Designing a minibinder for RimM

The target is ribosome maturation factor RimM from Clostridia.

Target sequence: MIKDFLELGEICGTHGVRGELRVNPWCDSPEFMTKFKTLYYDGNGSCAVRVLSARPHGNIVLMKLEGVDSVEKAQSLRGRMLYIRRRDAHLPEGSWFIAELIGCEVYDADDPSKKWGTLTDVSVTGANDVWHITNDSGEYLIPAIPDVVVETDVGANRIVIRPLKGIFDDED

Starting binder: FRSYHGRGLITPLPPGPNILLAYARADVVMRVKRGRDLDKPLARVEALARRDPDDPEIARFLAEVRELRAQ

This is the structural model for those sequences.
């Protein structure tokens, strides 16, 4: 389901005395977080803030936001989620926002009447991700690769798969 | 392995991964999540490594599964 705003990272602390923030990424990398000029303190776009600077620092981002110019102001923001506007994020071809995949109905590519279930989770690995499909019978995990995921249309809330049969017949 | 439940941002569909390796990876994710042994997916990855001993992706995942099983 399409989302106008997406969770980018959580403010987890302060850095120095001039209001720089420590931000914990909720995305693939600290480097991804550094690419945005405008962020939002809310998920509906009412509280925009300009990013004055952003740089990776280990596994977090050090970020300077307009109006946050003291340690006291920075401390008051601890725990807040920073959002991006969806249209400001430029997805590589063949990639999707995980938040928009959650809840999509999953159908079989070869039997149009067969529904596998609903996408309920994505496991991030170091290589191809694994998508989790849930129905009344349980949970089925598929690799997120083009051979298996034939169509993805988050606007229509629809995913079509062609899973390889018989590889993992023996479930303990 | 980290599950993403409404958090994080992007999942790609990378072209061309070995489909059998990709399914072994999914099986490992499931078994780790459920606290099950990794013997079956390990055997599958070992078989893949024997067929293509110079493939760095297979070798790296084999090492990862062996480390996970030893825990």
């Amino acid at each position: 389901m399409i989302k106008d705003f997406l969770e980018l990272g959580e403010i987890c602390g302060t850095h120095g005395v001039r209001g720089e923030l420590r931000v914990n990424p909720w995305c693939d990398s600290p480097e991804f977080m550094t690419k945005f000029k405008t962020l939002y303190y809310d998920g509906n776009g009412s509280c925009a803030v300009r990013v004055l600077s952003a740089r990776p620092h280990g596994n977090i981002v050090l970020m300077k936001l307009e109006g946050v110019d003291s340690v006291e102001k920075a401390q008051s923001l601890r725990g807040r989620m920073l959002y991006i506007r969806r249209r400001d994020a430029h997805l590589p071809e063949g990639s999707w926002f995980i938040a928009e995949l959650i809840g999509c109905e999953v159908y079989d590519a070869d039997d149009p009447s067969k529904k596998w279930g609903t996408l309920t989770d994505v496991s991030v690995t170091g290589a191809n991700d694994v998508w989790h499909i849930t129905n009344d019978s349980g949970e089925y995990l598929i690799p997120a690769i083009p051979d298996v995921v034939v169509e993805t249309d988050v606007g229509a809330n629809r995913i079509v798969i062609r899973p390889l049969k018989g590889i993992f017949d023996d479930e303990d | 392995f980290r599950s993403y439940h409404g958090r994080g941002l992007i999942t790609p569909l990378p072209p061309g991964p070995n489909i059998l390796l990709a399914y072994a990876r999914a099986d490992v994710v499931m078994r780790v999540k459920r606290g099950r042994d990794l013997d079956k997916p390990l055997a599958r990855v070992e078989a893949l490594a024997r067929r293509d001993p110079d493939d760095p992706e297979i070798a790296r995942f084999l090492a990862e599964v062996r480390e996970l099983r030893a825990q």

All structures and outcomes here are computed predictions, and none has been confirmed by experiment.

Take T11V/I19N. The binder's strand residue T11 pairs with the backbone of target W96, rests against I98 and W131, and hydrogen-bonds to D129 and W131. Its I19, in the first helix, touches target I145 and L164. Would this mutant be worth keeping? No, predicted binding declines sharply. No reliable pose emerges, so contacts cannot explain the result. Removing a bonding hydroxyl and making a greasy contact polar could each contribute.

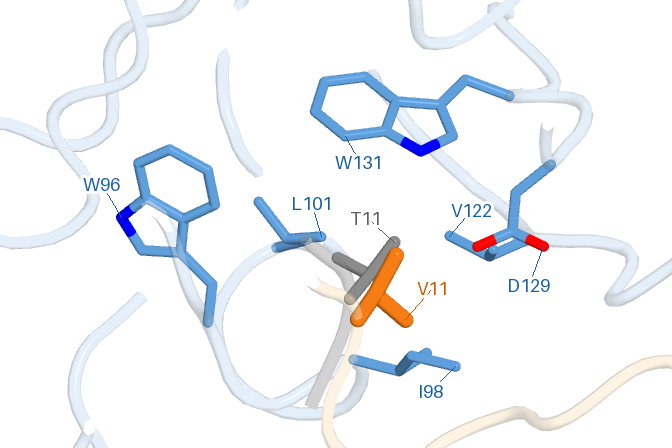
T11V near target W96, D129 and W131, with the old side chain gray, the new one orange and target residues blue. Dashes in these pictures mark polar contacts in a single prediction; the text goes by what most predictions agree on, which may be fewer bonds.

T11F/K40H replaces the same threonine, along with a second-helix lysine that forms a salt bridge with target D170. Does it favour binding or disfavour it? The prediction disfavours it. Binder F11 lies against target D28 with none of threonine's hydrogen bonds, and H40 finds no lasting partner. The ring may be too bulky for the threonine's place, though the lost salt bridge could also matter.

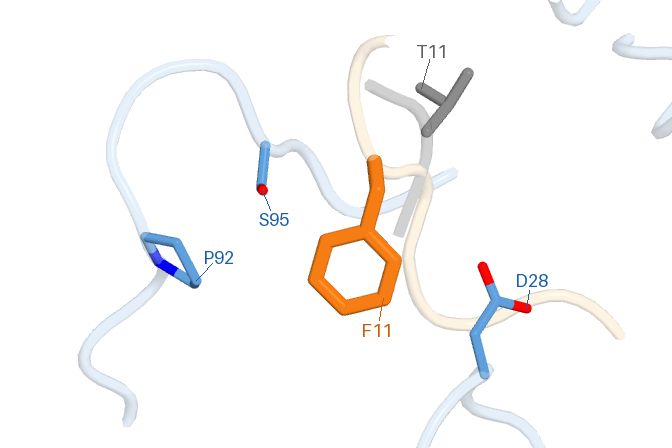
T11F near target D28, P92 and S95, with the old binder overlaid on the new pose.

In the binder's opening loop, R2 shares a backbone hydrogen bond with target V124. What would you anticipate from R2P? Predicted binding improves, and this mutant becomes the incumbent, the design on which further mutations are made. P2 has no stable contact, and binder Y4 lets go of target I98, D121 and V122. These losses do not explain the gain.

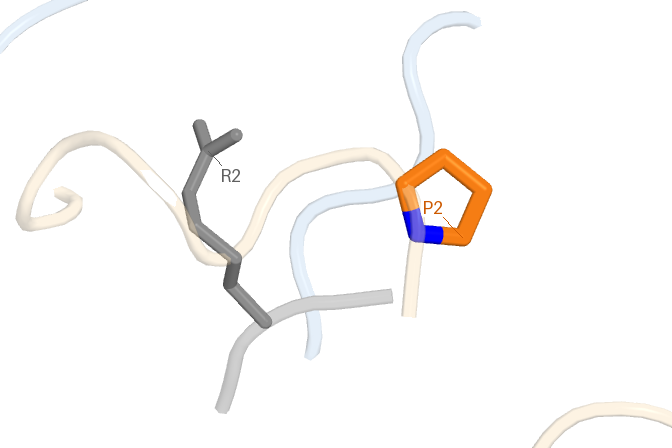
R2P, with the old binder overlaid on the new pose and no target residue close enough to draw.

Now consider H5R/P12R. The binder's loop residue H5 has no regular partner at this stage, while its strand residue P12 grazes target G94, S95, D129 and A144. Does the pair cost us anything? No, it gains predicted binding and is carried forward. R12 forms a salt bridge with target D28 and leans on S95, whereas R5 only brushes target T120. That suggests a larger role for R12, although neither mutation is tested alone.

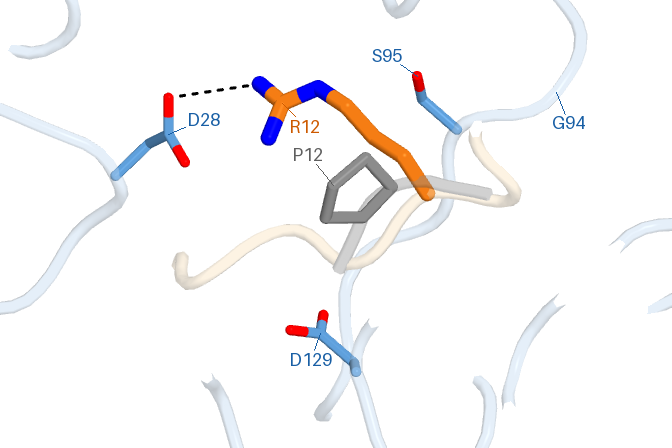
P12R beside target D28, G94, S95 and D129.

The binder's loop residue L13 nestles among target W96, W131, A144, I145, P146 and V149, and its E57, in the third helix, just reaches target A127. Would L13F/E57L be worth adopting? Not especially; modelled binding barely changes, and the incumbent stays. F13 keeps those neighbours except W131, and L57 makes no persistent contact. This hydrophobic pocket seems to accept a ring without rewarding it.

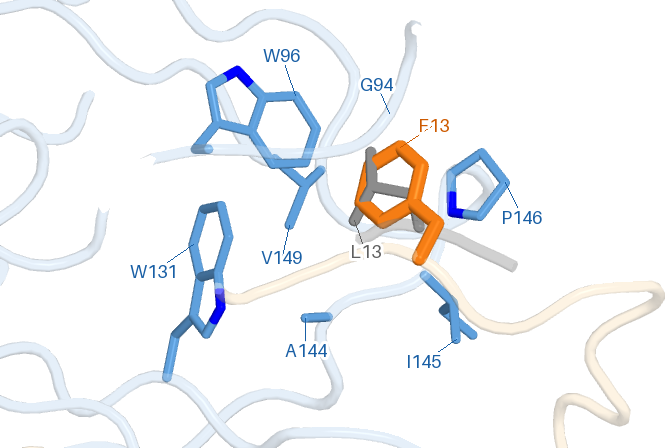
L13F among target W96, W131, I145, P146 and V149.

On the binder's strand, I10 touches target D28, F32, L91 and F97. In its first helix, L20 touches target I167 and F168. Does I10T/L20P favour binding or disfavour it? It favours predicted binding and becomes the incumbent. T10 hydrogen-bonds to target D28 through both backbone and side chain while still meeting L91 and F97, and P20 keeps leucine's partners. Binder L9 also gains a backbone hydrogen bond to target D28 and packing against F32 and F97. Threonine plausibly suits a spot where an acid borders hydrophobic residues, but the proline may share the credit.

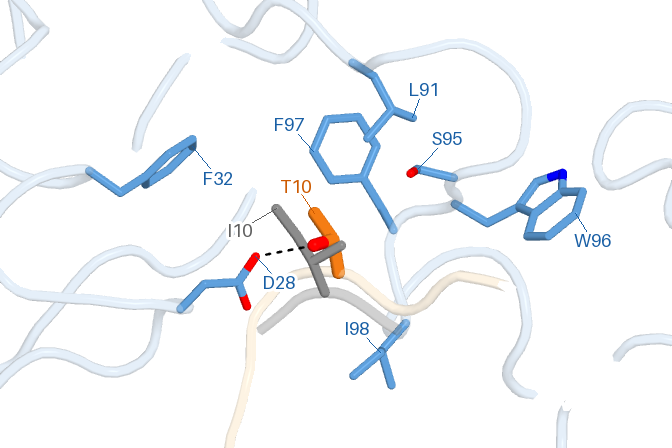
I10T beside target D28, F32, L91 and F97.

Suppose we try P20V/R51N. Binder P20 rests on target I167 and F168, and R51, in the second helix, pairs with target D169. What outcome would you expect? A decline in computed binding. V20 only skims its partners, N51 loses the salt bridge, and binder L9 gives up its new contacts. Valine may fit the start of the helix less well, though the two effects are entangled.

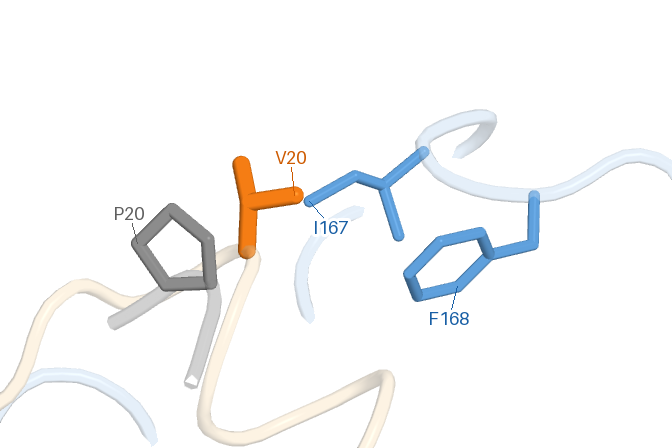
P20V next to target I167 and F168.

L13Q/A24F changes the binder's leucine in the pocket around target W96 and W131, plus a first-helix alanine that grazes target F168. Is there a cost? Yes, a large loss of predicted binding. Q13 stays in the pocket but loses target W131 and A144, and F24 settles on nothing. Burying a polar amide among greasy side chains is a likely penalty, although A24F cannot be cleared.

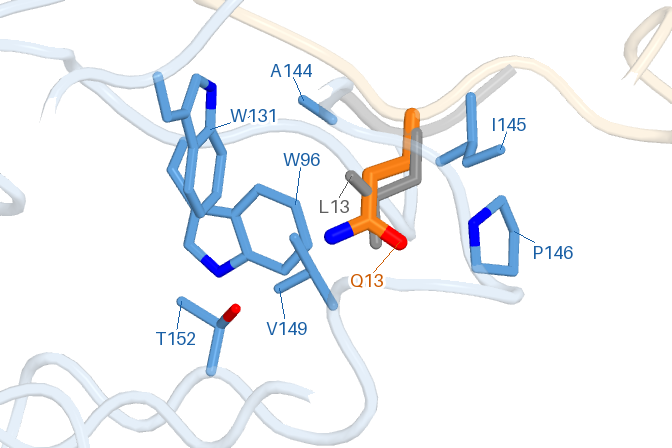
L13Q among target W96, W131, A144, I145 and V149.

Binder R12 now lies against target S95, and A22, in the first helix, against target P143 and I145. Would R12A/A22Y be worth keeping? No, predicted binding falls steeply. The binder shifts, with A12 meeting target G94, W96 and A144, and Y22 adding target N128. Binder L9 and T10 lose their backbone hydrogen bonds to target D28. Shortening the arginine or crowding the helix could each displace the strand.

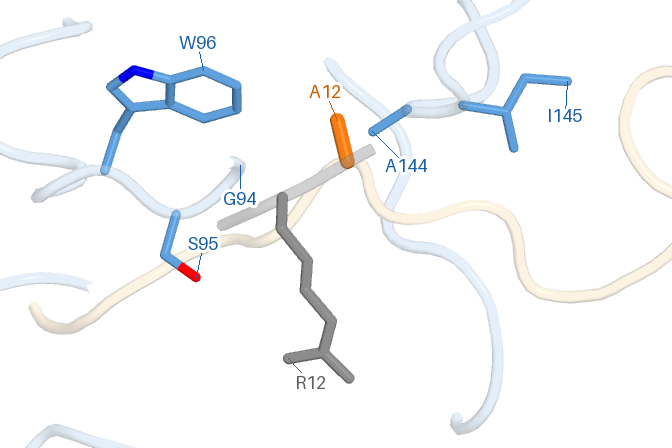
R12A near target G94, S95, W96 and A144.

What about R12Y alone, replacing the arginine beside target S95: does it favour binding or disfavour it? The prediction disfavours it. Y12 still touches S95, but binder L9 and T10 lose their hydrogen bonds to target D28. Arginine perhaps helps seat the strand near that acid in a way an uncharged residue does not.

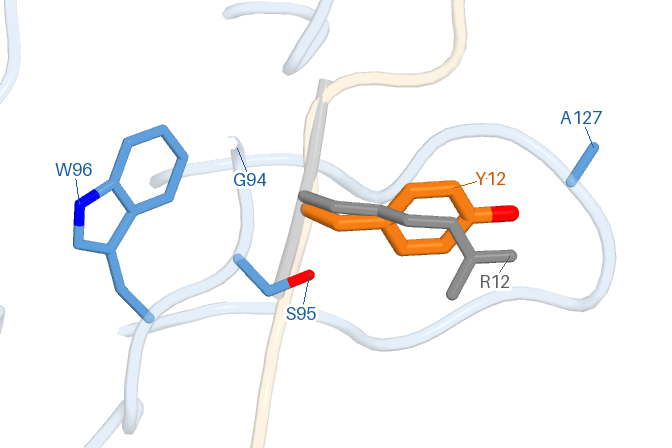
R12Y near target G94, S95, W96 and A127.

Y4Q/A22Y alters a binder loop tyrosine that brushes target V124, and the alanine facing target P143 and I145. What would you anticipate? A large decline in modelled binding. Q4 has no lasting contact, Y22 again reaches target N128, and binder P17 leaves target I145. Both mutants containing A22Y fare very poorly, which suggests, without isolating the cause, that there is little room under this helix.

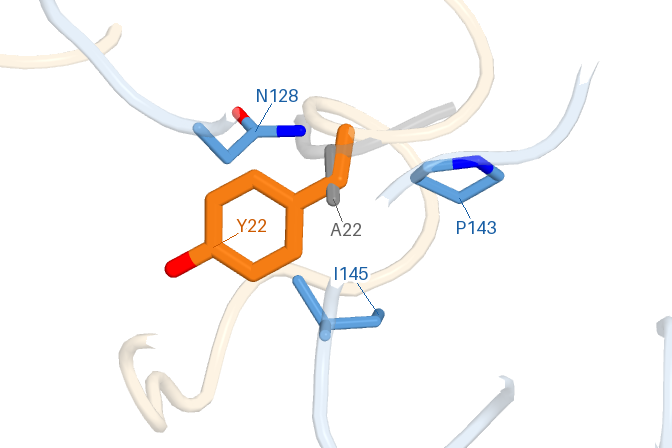
A22Y against target N128, P143 and I145.

In the first helix, binder Y23 lies against target P143, V148, L164, I167 and F168 and hydrogen-bonds to the backbone of L164. Binder P20 shares I167 and F168. Does P20I/Y23W cost us anything? Yes, predicted binding weakens. W23 adds target I142 and P163 but loses F168 and the hydrogen bond, while I20 loses its hold. Tyrosine's hydroxyl and proline's compact shape may matter more than extra hydrophobic bulk.

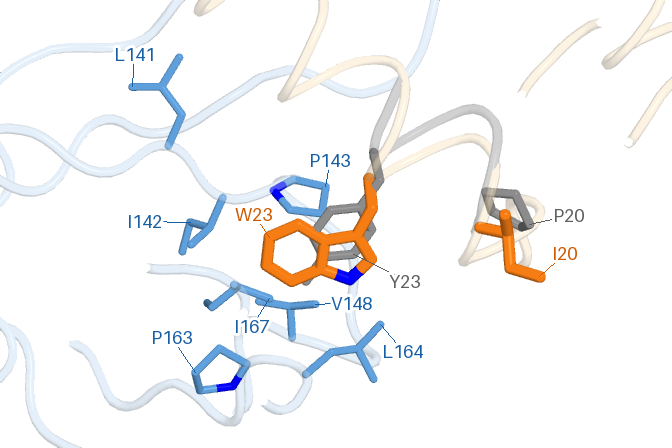
Y23W and P20I near target I142, P143, P163, L164 and I167.

Return to binder R51 and its salt bridge with target D169. Would R51K be worth adopting? Not especially; computed binding hardly moves, and the incumbent stays. K51 has no stable partner, and the bridge from binder R34 to target E139 also disappears. Both bridges seem dispensable, which casts more suspicion on the valine in P20V/R51N.

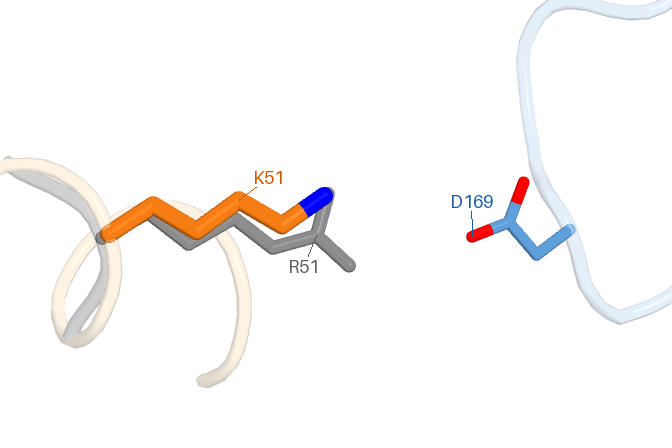
R51K near target D169.

Just before the strand, binder L9 touches target C27, F32 and F97, and its backbone bonds to target D28 and I98. Does L9M favour binding or disfavour it? Neither, the prediction suggests, so leucine stays. M9 keeps these contacts and adds target I84, while binder I19 and P20 lose some packing. Either hydrophobic side chain appears to fill this site adequately.

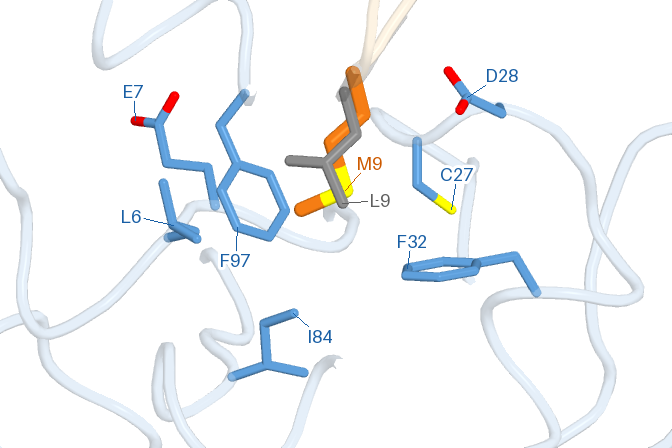
L9M among target C27, D28, F32, I84 and F97.

A22R/R25K changes the binder's alanine over target P143 and I145, and a first-helix arginine that lies along target T125 and A127 and hydrogen-bonds to N128. What outcome would you anticipate? A severe decline in predicted binding, with no dependable pose to inspect. Crowding at binder position 22 would agree with both A22Y mutants, but lysine might also fail to replace the contacts of R25.

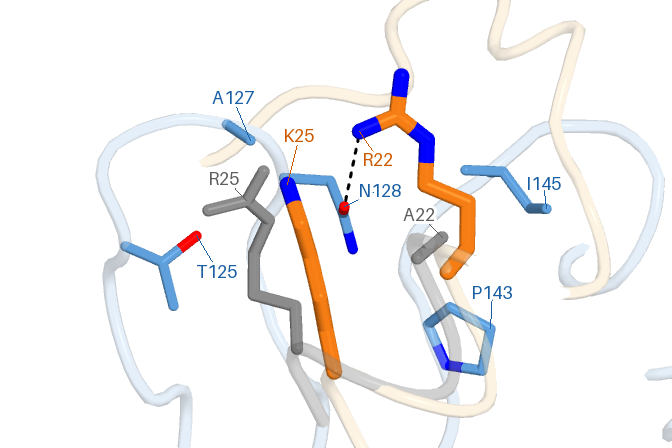
A22R and R25K near target T125, A127, N128, P143 and I145.

The best design therefore carries R2P/H5R/I10T/P12R/L20P. It is predicted to bind far better than the start, with a confidently modelled interface.

Final binder: FPSYRGRGLTTRLPPGPNIPLAYARADVVMRVKRGRDLDKPLARVEALARRDPDDPEIARFLAEVRELRAQ

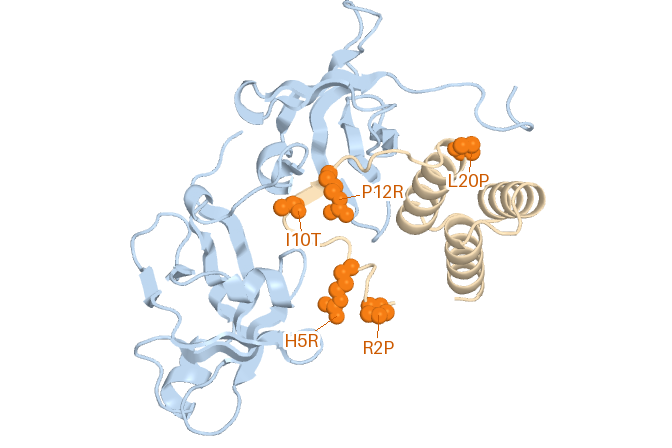
The final complex, with the target pale blue, the binder pale orange and the side chains that differ from the start as orange spheres.

So what does RimM want from a binder? The predictions favour a short strand and its flanking residues, held by backbone hydrogen bonds to target D28, W96 and I98. Binder position 9 takes leucine or methionine against target F32 and F97, and position 13 takes leucine or phenylalanine in the pocket by target W96 and I145. Between them, the favoured residues are polar: T10 bonding to target D28, T11 to target D129 and W131, and R12 beside target S95.

Along the binder's first helix, they favour hydrophobic I19 against target I145 and L164, compact P20 against target I167 and F168, small A22 over target P143, Y23 for both packing and hydrogen bonding, and R25 beside target N128. Proline at binder position 2 helps for reasons that remain unclear, while the salt bridges from binder R34 and R51 seem to add little.

The predictions argue against bulk at binder position 22, polar amides at 13 or 19, removing the hydroxyl at 11 or 23, and replacing R12 or P20. Most of these warnings come from paired mutations and remain inferences. Many of the poorer mutants also lose the backbone bond from binder L9 to target D28, even when the mutations lie elsewhere, so that contact is worth checking after any change.